The target is a carboxymuconolactone decarboxylase-like domain-containing protein, and the chain shown may be only one of its domains. The family is named for a bacterial enzyme that helps break down aromatic compounds.

Target sequence: MYHERIALSAVSPQAVKIIIELDDVLQQEALIDDRLRELVRIRISQINGCAYFLGGRSKELLRLGDTQERLHQLAGWRDSRLFSATERAALALAESMTWLQSEGVSDEEYGEAERLLGPYNLGNLIMTISLCNALDRMCMTARLHPPS

The binder is a minibinder of 94 residues, and its contacts with the target come from two helices.

Starting binder sequence: GEKSPKEKLIELLEFKIDANKKRIEHNNERKKEIKEEIEKLEDEIDSSDDDDENEENEEIIEDFENDLETSQKKKPKTQKQITILKKELKAAKS

Computed backbone of the complex, before any changes:
Amino acid sequence: MYHERIALSAVSPQAVKIIIELDDVLQQEALIDDRLRELVRIRISQINGCAYFLGGRSKELLRLGDTQERLHQLAGWRDSRLFSATERAALALAESMTWLQSEGVSDEEYGEAERLLGPYNLGNLIMTISLCNALDRMCMTARLHPPS
Amino acid sequence: GEKSPKEKLIELLEFKIDANKKRIEHNNERKKEIKEEIEKLEDEIDSSDDDDENEENEEIIEDFENDLETSQKKKPKTQKQITILKKELKAAKS
């Protein structure tokens, strides 16, 4: 049923290499907690429905020492007490940028993220969120499958 | 004109070293920002009788203190990368 439609790495190997390298650069440049970075990336894949990355990113979160309980509550983070103010600001930004409807990211939401993350972390996170959405779209359209 | 592969490698290594140095600068600036925010919140707690607001501010302070620890852990990794890149640059120039 879900067969790979197209091998993007065969069609555009240089572009795929550059995108993977960009993902590595953003991770290396990140000053936020690695677990928070993965929580944001998981939340984006939950919203987009990208099974390929959702599985891998969830495994990485747990390898980094986070808990199953936080992972299971992530989709309901607004109603959970398990996430810090900084984590909530990052997750709110990720949702707003992923759904990116009528007004985009409000000035209030942007300002709160900037206060809790600082301008450097906010910039790195904006780029990370954008790339995560791009990767999800590529994988879902090409119908990539999780490695078995 | 067109640069040799050796000249291109040297430029790439110099660019990567500069990028990592700038990352240390951003890390240091973030730590300073966090400390200033903590001080502001502590002053607000000292001057306020609002128990709910003070509890919320204390939780944010704890979050910022955790962020300081994260920032401190990231800096040695970046410094190690600069050291590695400087060795590669020296070898490329020899």
């Amino acid at each position: 049923m879900y067969h790979e439609r197209i091998a993007l790495s065969a069609v555009s190997p240089q572009a795929v290499k550059i995108i993977i390298e960009l993902d590595d650069v953003l991770q290396q440049e990140a000053l936020i907690d690695d677990r928070l970075r993965e929580l944001v990336r998981i939340r984006i894949s939950q919203i987009n429905g990208c099974a390929y990355f959702l599985g891998g990113r969830s495994k990485e979160l747990l390898r980094l020492g986070d808990t199953q309980e936080r992972l299971h509550q992530l989709a309901g983070w607004r109603d959970s007490r398990l996430f810090s103010a900084t984590e909530r600001a990052a997750l709110a930004l990720a949702e707003s940028m992923t759904w990116l409807q009528s007004e985009g990211v409000s000035d209030e939401e942007y300002g709160e993220a900037e206060r809790l993350l600082g301008p450097y972390n906010l910039g790195n996170l904006i780029m990370t969120i954008s790339l995560c959405n791009a990767l999800d779209r590529m994988c879902m359209t090409a119908r990539l499958h999780p490695p078995s | 004109g067109e640069k040799s592969p050796k000249e291109k490698l040297i430029e790439l290594l110099e660019f990567k070293i500069d990028a990592n140095k700038k990352r240390i600068e951003h890390n240091n600036e973030r730590k300073k920002e966090i400390k200033e925010e903590i001080e502001k919140l502590e002053d607000e707690i000292d001057s306020s009788d609002d128990d709910d607001e003070n509890e919320e501010n204390e939780e944010i302070i704890e979050d910022f203190e955790n962020d300081l620890e994260t920032s401190q852990k990231k800096k040695p990794k970046t410094q190690k990368q600069i050291t590695i890149l400087k060795k590669e640059l020296k070898a490329a120039k020899s």

The site on the target has three stretches: Gln28 to Asp34, Ser84 to Thr86, and Glu114 to Tyr120. It mixes greasy side chains (Leu31, Ile32, Leu116, Leu117), acids (Glu29, Asp33, Asp34, Glu114), a base (Arg115) and an aromatic ring (Tyr120). Several loop residues also expose backbone that can accept or donate hydrogen bonds.

All structures and binding outcomes here are calculated by models; none has been measured. Each variant is compared with the baseline, meaning the best design so far.

Does His26 to Phe, on the binder's first helix, make this a better binder by prediction?

Result: No, a worse one is predicted, and the baseline stays as it is. In the baseline, His26 rests against the target's Tyr120. With Phe26 the model settles on no reliable placement, so there are no new contacts to reason from. An aromatic ring should suit Tyr120 in principle, so the contacts leave this result unexplained.

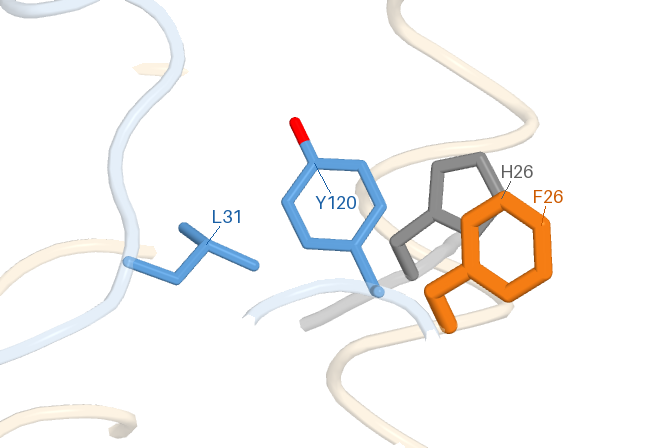
Close-up of His26 to Phe, with the old side chain in gray, the new one in orange and the target's Leu31 and Tyr120 in blue. Only one of the repeated predictions is pictured each time, with dashes for its possible hydrogen bonds; the discussion ignores those that don't recur across predictions.

Could you be kind and say whether, after Ile60 to Leu on the second helix, the binder is predicted to attach to the target better than before?

Result: Yes, it is predicted to attach better, and this variant becomes the baseline. Residue 60 itself changes little: Ile and Leu are equally greasy, and both only graze the target's Ala85, Arg115 and Leu116. The visible gains are elsewhere. The binder's Glu37 now forms a salt bridge with Arg115, and its Asp67 adds packing against Thr86. How the substitution leads to these is not clear from the contacts.

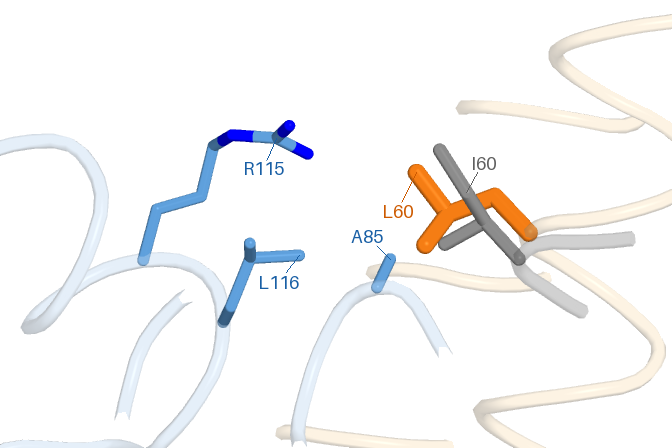
Close-up of Ile60 to Leu, with the target's Ala85, Arg115 and Leu116.

Determine whether predicted binding rises after Asp67 to Asn, also on the second helix.

Result: Yes, it rises, and Asn67 is carried forward. Asp67 hydrogen-bonds to the target's Thr86 and packs against it; Asn67 keeps the hydrogen bond without the packing. Asn is polar but uncharged, so probably the charge is not needed here. Other contacts shift too: the binder's Arg23 now packs on Tyr120, Arg30 adds a hydrogen bond to the backbone of Arg115, and Asp63 trades its contacts with Ser84 and the Ala85 backbone for a hydrogen bond to Ser84.

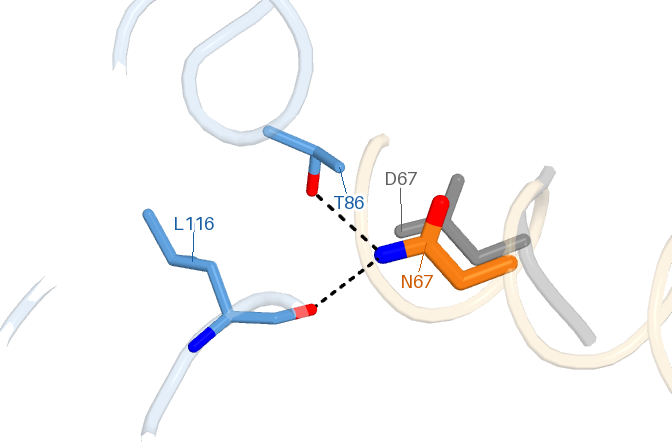
Close-up of Asp67 to Asn, with the target's Thr86 and Leu116.

I am working through a panel of designs and would really appreciate your view: does Glu37 to Arg, on the first helix, make the binder stick better to the target in the model?

Result: No, it makes predicted binding worse, and the baseline stays. Glu37 holds the target's Arg115 in a salt bridge, whereas Arg37 sets a second positive charge near it. Repulsion in place of attraction is the likely reason. The binder's Arg30 also loses its hydrogen bond to the Arg115 backbone.

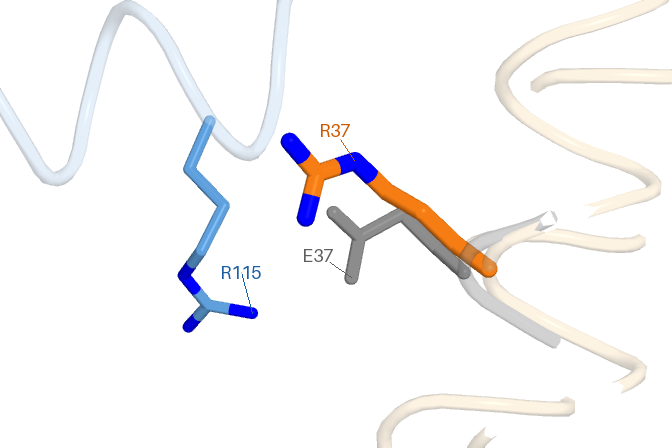
Close-up of Glu37 to Arg, with the target's Arg115.

I hope you don't mind my asking, but does Arg30 to Ala, on the first helix, reduce how well the binder is predicted to hold onto the target?

Result: Yes, the predicted hold is reduced by a large margin, and the baseline stays. Arg30 hydrogen-bonds to the backbone of Arg115, Leu116 and Leu117 and packs on Leu117 and Gly118. Ala30 makes no lasting contact. Its side chain is small and nonpolar, so it probably cannot replace either kind of interaction.

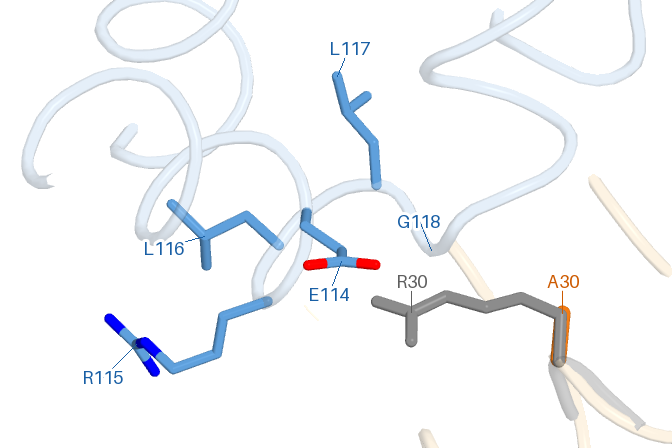
Close-up of Arg30 to Ala, with the target's Glu114, Arg115, Leu116, Leu117 and Gly118.

Could you kindly advise me whether Arg30 to Tyr together with Glu59 to Asp, the latter on the second helix, weakens or strengthens the predicted grip of this binder on the target?

Result: It weakens it, and the baseline stays. Tyr30 still packs on Leu117 and Gly118, but of Arg30's three backbone hydrogen bonds only the one to Leu116 remains. That loss may matter. Residue 59 has no steady contact before or after, though the pair was tried together, so its share is unknown.

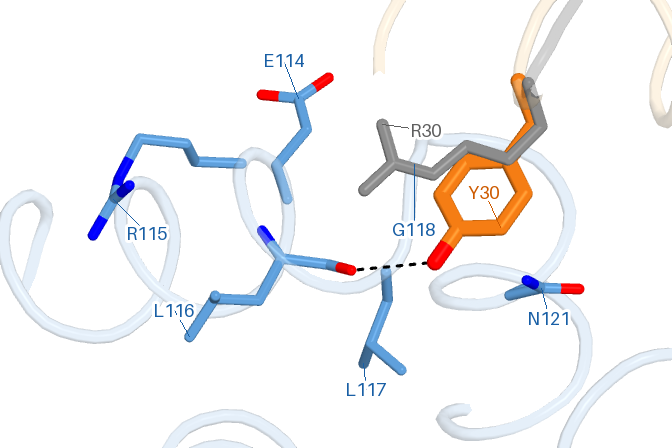
Close-up of Arg30 to Tyr, with the target's Glu114, Arg115, Leu116, Leu117, Gly118 and Asn121.

Does Leu12 to Phe, on the first helix, make this a better binder by prediction?

Result: No, it's no different, and the baseline stays. Neither Leu12 nor Phe12 has a steady contact with the target. A larger greasy side chain probably has little to offer the interface from here.

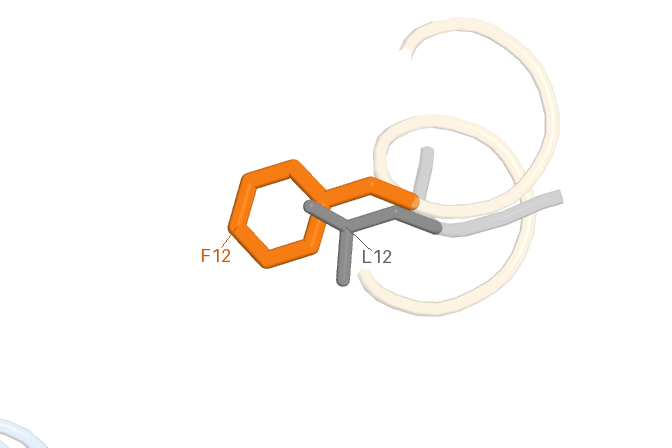
Close-up of Leu12 to Phe, where no target residue is close enough to be drawn.

Could you be kind and say whether, after His26 to Phe together with Glu33 to Asp, both on the first helix, the binder is predicted to attach better than before?

Result: No, about as before, so the baseline stays. This time Phe26 is placed with confidence, against the same Tyr120 that His26 touches. Glu33 only grazes the target's Gly118 and Pro119, and the shorter Asp33 loses even that. One aromatic ring replacing another on Tyr120 plausibly preserves the contact.

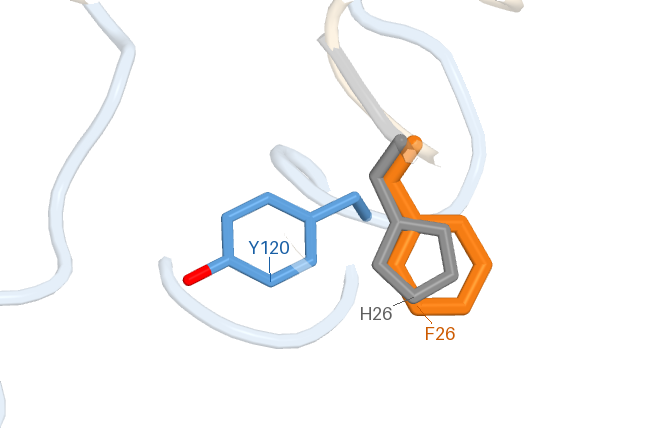
Close-up of His26 to Phe, with the target's Tyr120.

Determine whether predicted binding rises after Phe64 to Leu together with Lys74 to Leu, both on the second helix.

Result: No, it falls far, and the baseline stays. Leu64 still packs on Leu116, as Phe64 does. Lys74 has more to lose: its salt bridge with Asp34 and its hydrogen bonds to the backbone of Ala30 and Ile32 vanish, leaving only packing on Leu31. A nonpolar Leu cannot pair with an acid, which may explain much of the drop, but the two substitutions are not separated.

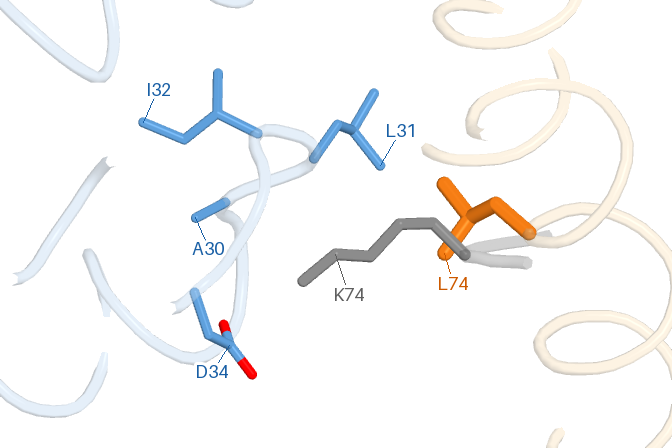
Close-up of Lys74 to Leu, with the target's Ala30, Leu31, Ile32 and Asp34.

I am working through a panel of designs and would really appreciate your view: does Glu33 to Asp alone make the binder stick better in the model?

Result: No, predicted binding stays roughly where it was, and so does the baseline. The glancing touch on Gly118 and Pro119 disappears, and Arg30 loses its hydrogen bond to the Arg115 backbone. Asp keeps the negative charge on a shorter side chain, and so slight a contact was probably contributing little.

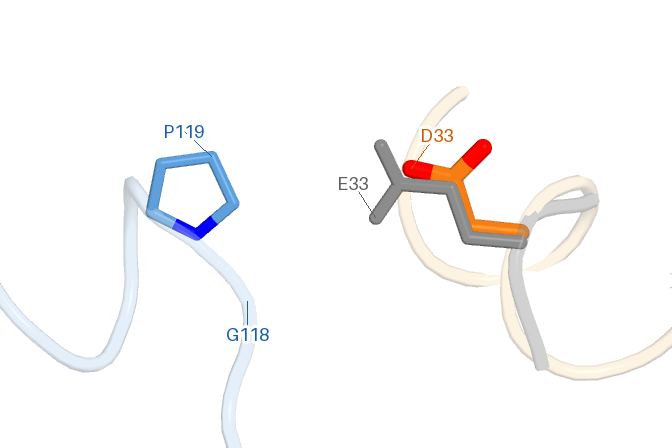
Close-up of Glu33 to Asp, with the target's Gly118 and Pro119.

I hope you don't mind my asking, but does Asn67 to Ser together with Thr70 to Gln, both on the second helix, reduce how well the binder is predicted to hold on?

Result: Yes, the predicted hold is reduced, and the baseline stays. Asn67 hydrogen-bonds to Thr86, while Ser67 merely brushes it, perhaps because Ser is shorter. Thr70 packs on Ile32 and Asp33, while Gln70 keeps only Asp33. Either loss could be responsible.

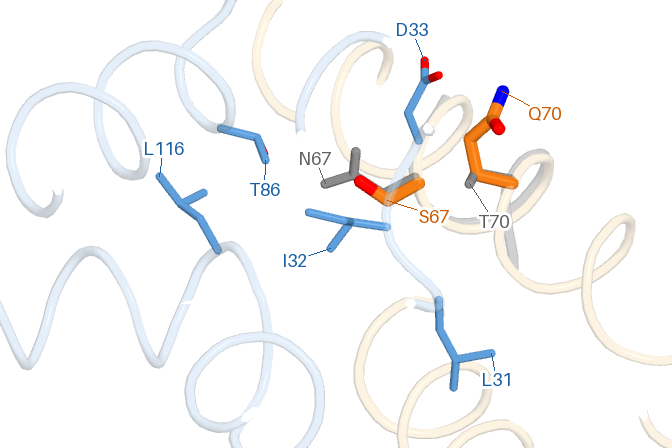
Close-up of Thr70 to Gln and Asn67 to Ser, with the target's Leu31, Ile32, Asp33, Thr86 and Leu116.

Could you kindly advise me whether Arg23 to Asn together with Arg30 to Asn, both on the first helix, weakens or strengthens the predicted grip?

Result: Neither, the grip is essentially unchanged, and the baseline stays. Arg23 packs on Glu29, Leu31 and Tyr120 and hydrogen-bonds to Tyr120; Asn23 keeps that bond and adds one to the Glu29 backbone, without the packing. Asn30 has only faint contacts with Leu31, Leu117 and Asn121. Given how much Arg30's contacts shrink, the steady outcome is surprising, and the contacts do not explain it.

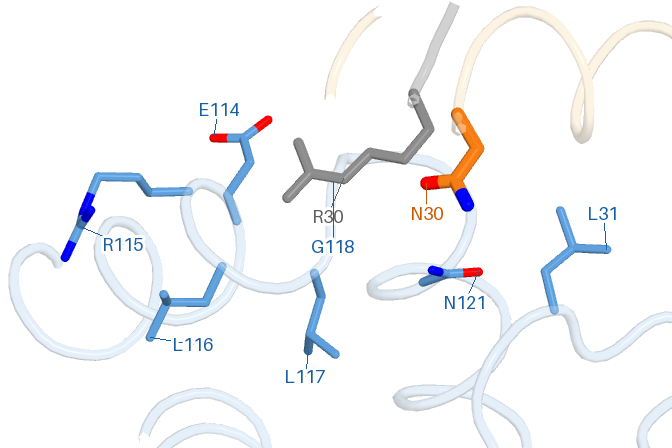
Close-up of Arg30 to Asn, with the target's Leu31, Glu114, Arg115, Leu116, Leu117, Gly118 and Asn121.

Does Glu37 to Arg together with Glu44 to Lys, both on the first helix, make this a better binder by prediction?

Result: No, a far worse one, and the baseline stays. Arg37 again replaces a salt bridge to Arg115 with a like charge, a probable source of harm. Residue 44 has no steady contact in either form, so the contacts do not show what Lys44 adds.

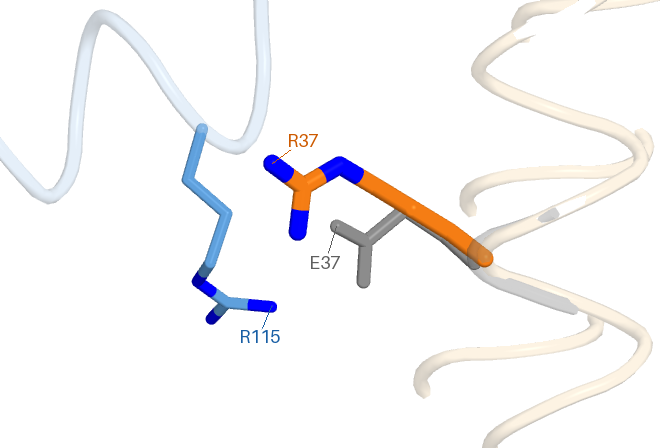
Close-up of Glu37 to Arg, with the target's Arg115.

Could you be kind and say whether, after Arg23 to Ile together with His26 to Phe, both on the first helix, the binder is predicted to attach better than before?

Result: Yes, it is predicted to attach better, and both substitutions enter the baseline. Ile23 gives up Arg23's hydrogen bond to Tyr120 but still packs on Glu29, Leu31 and Tyr120. Phe26 packs on Tyr120, as His26 does. A greasier surface against Leu31 and Tyr120 may help, but the gain belongs to the pair. Lys74 loses its hydrogen bond to the Ala30 backbone along the way.

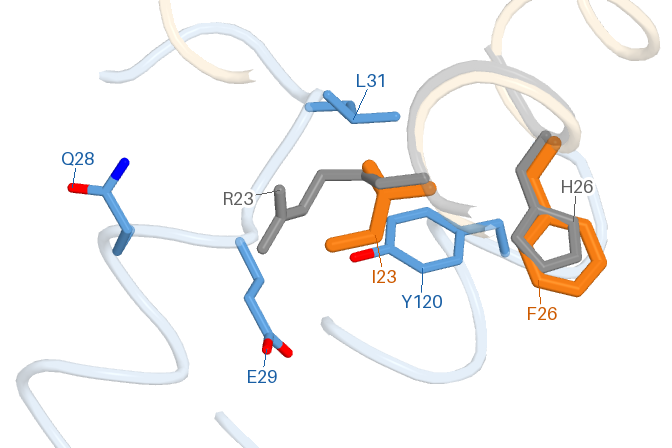
Close-up of Arg23 to Ile and His26 to Phe, with the target's Gln28, Glu29, Leu31 and Tyr120.

Determine whether predicted binding rises after Glu33 to Phe, on the first helix.

Result: No, it falls, and the baseline stays. Glu33 grazes Pro119, and Phe33 grazes Arg115 instead, so the large ring finds no real packing partner. Asn67 also loses its hydrogen bond to the Leu116 backbone. Bulk without a pocket to fill is a possible reason, though the contacts are too slight to settle it.

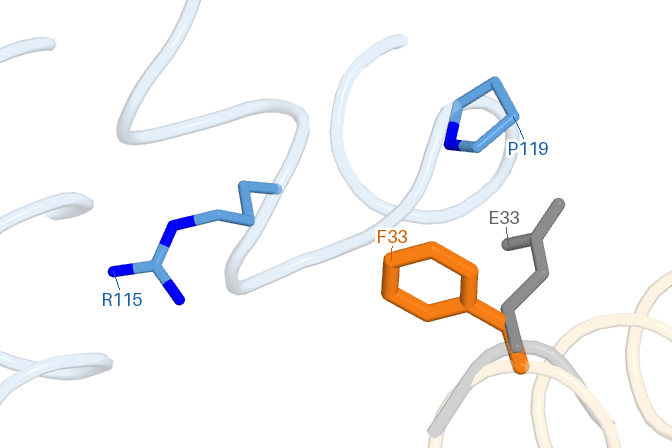
Close-up of Glu33 to Phe, with the target's Arg115 and Pro119.

The overall best is therefore the baseline carrying Arg23 to Ile, His26 to Phe, Ile60 to Leu and Asp67 to Asn. It is predicted to bind far better than the starting design, and its modelled interface is confident.

Final binder sequence: GEKSPKEKLIELLEFKIDANKKIIEFNNERKKEIKEEIEKLEDEIDSSDDDDENEENEELIEDFENNLETSQKKKPKTQKQITILKKELKAAKS

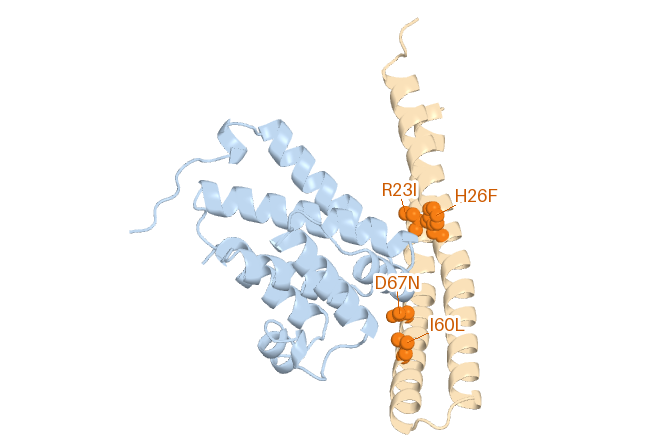
The whole final complex, with the target in pale blue, the binder in pale orange and the side chains that differ from the start as orange spheres.

What does this target want from a binder? The predictions favor a first helix that sets greasy and aromatic side chains at 23 and 26 against Leu31 and Tyr120, though Ile23 and Phe26 are shown to help only as a pair. They favor an acid at 37 to meet Arg115; both variants with Arg there fare worse. Arg30 suits the exposed backbone from Arg115 to Leu117. Ala there is costly, but Asn, tried alongside Asn23, is tolerated, so Arg is favored rather than proven essential.

On the second helix, Leu is favored at 60, and Asn at 67 to hydrogen-bond with Thr86. Lys74 pairs with Asp34, and Phe64 packs on Leu116; replacing both with Leu is very costly, with the blame unassigned. Thr70 is best kept, with similar doubt. Asp63, never varied, hydrogen-bonds to Ser84 and Thr86 in the final model.

What the predictions advise against is positive charge near Arg115, a side chain at 30 too small to reach the target, and a bulky ring at 33, where a shorter acid changes little.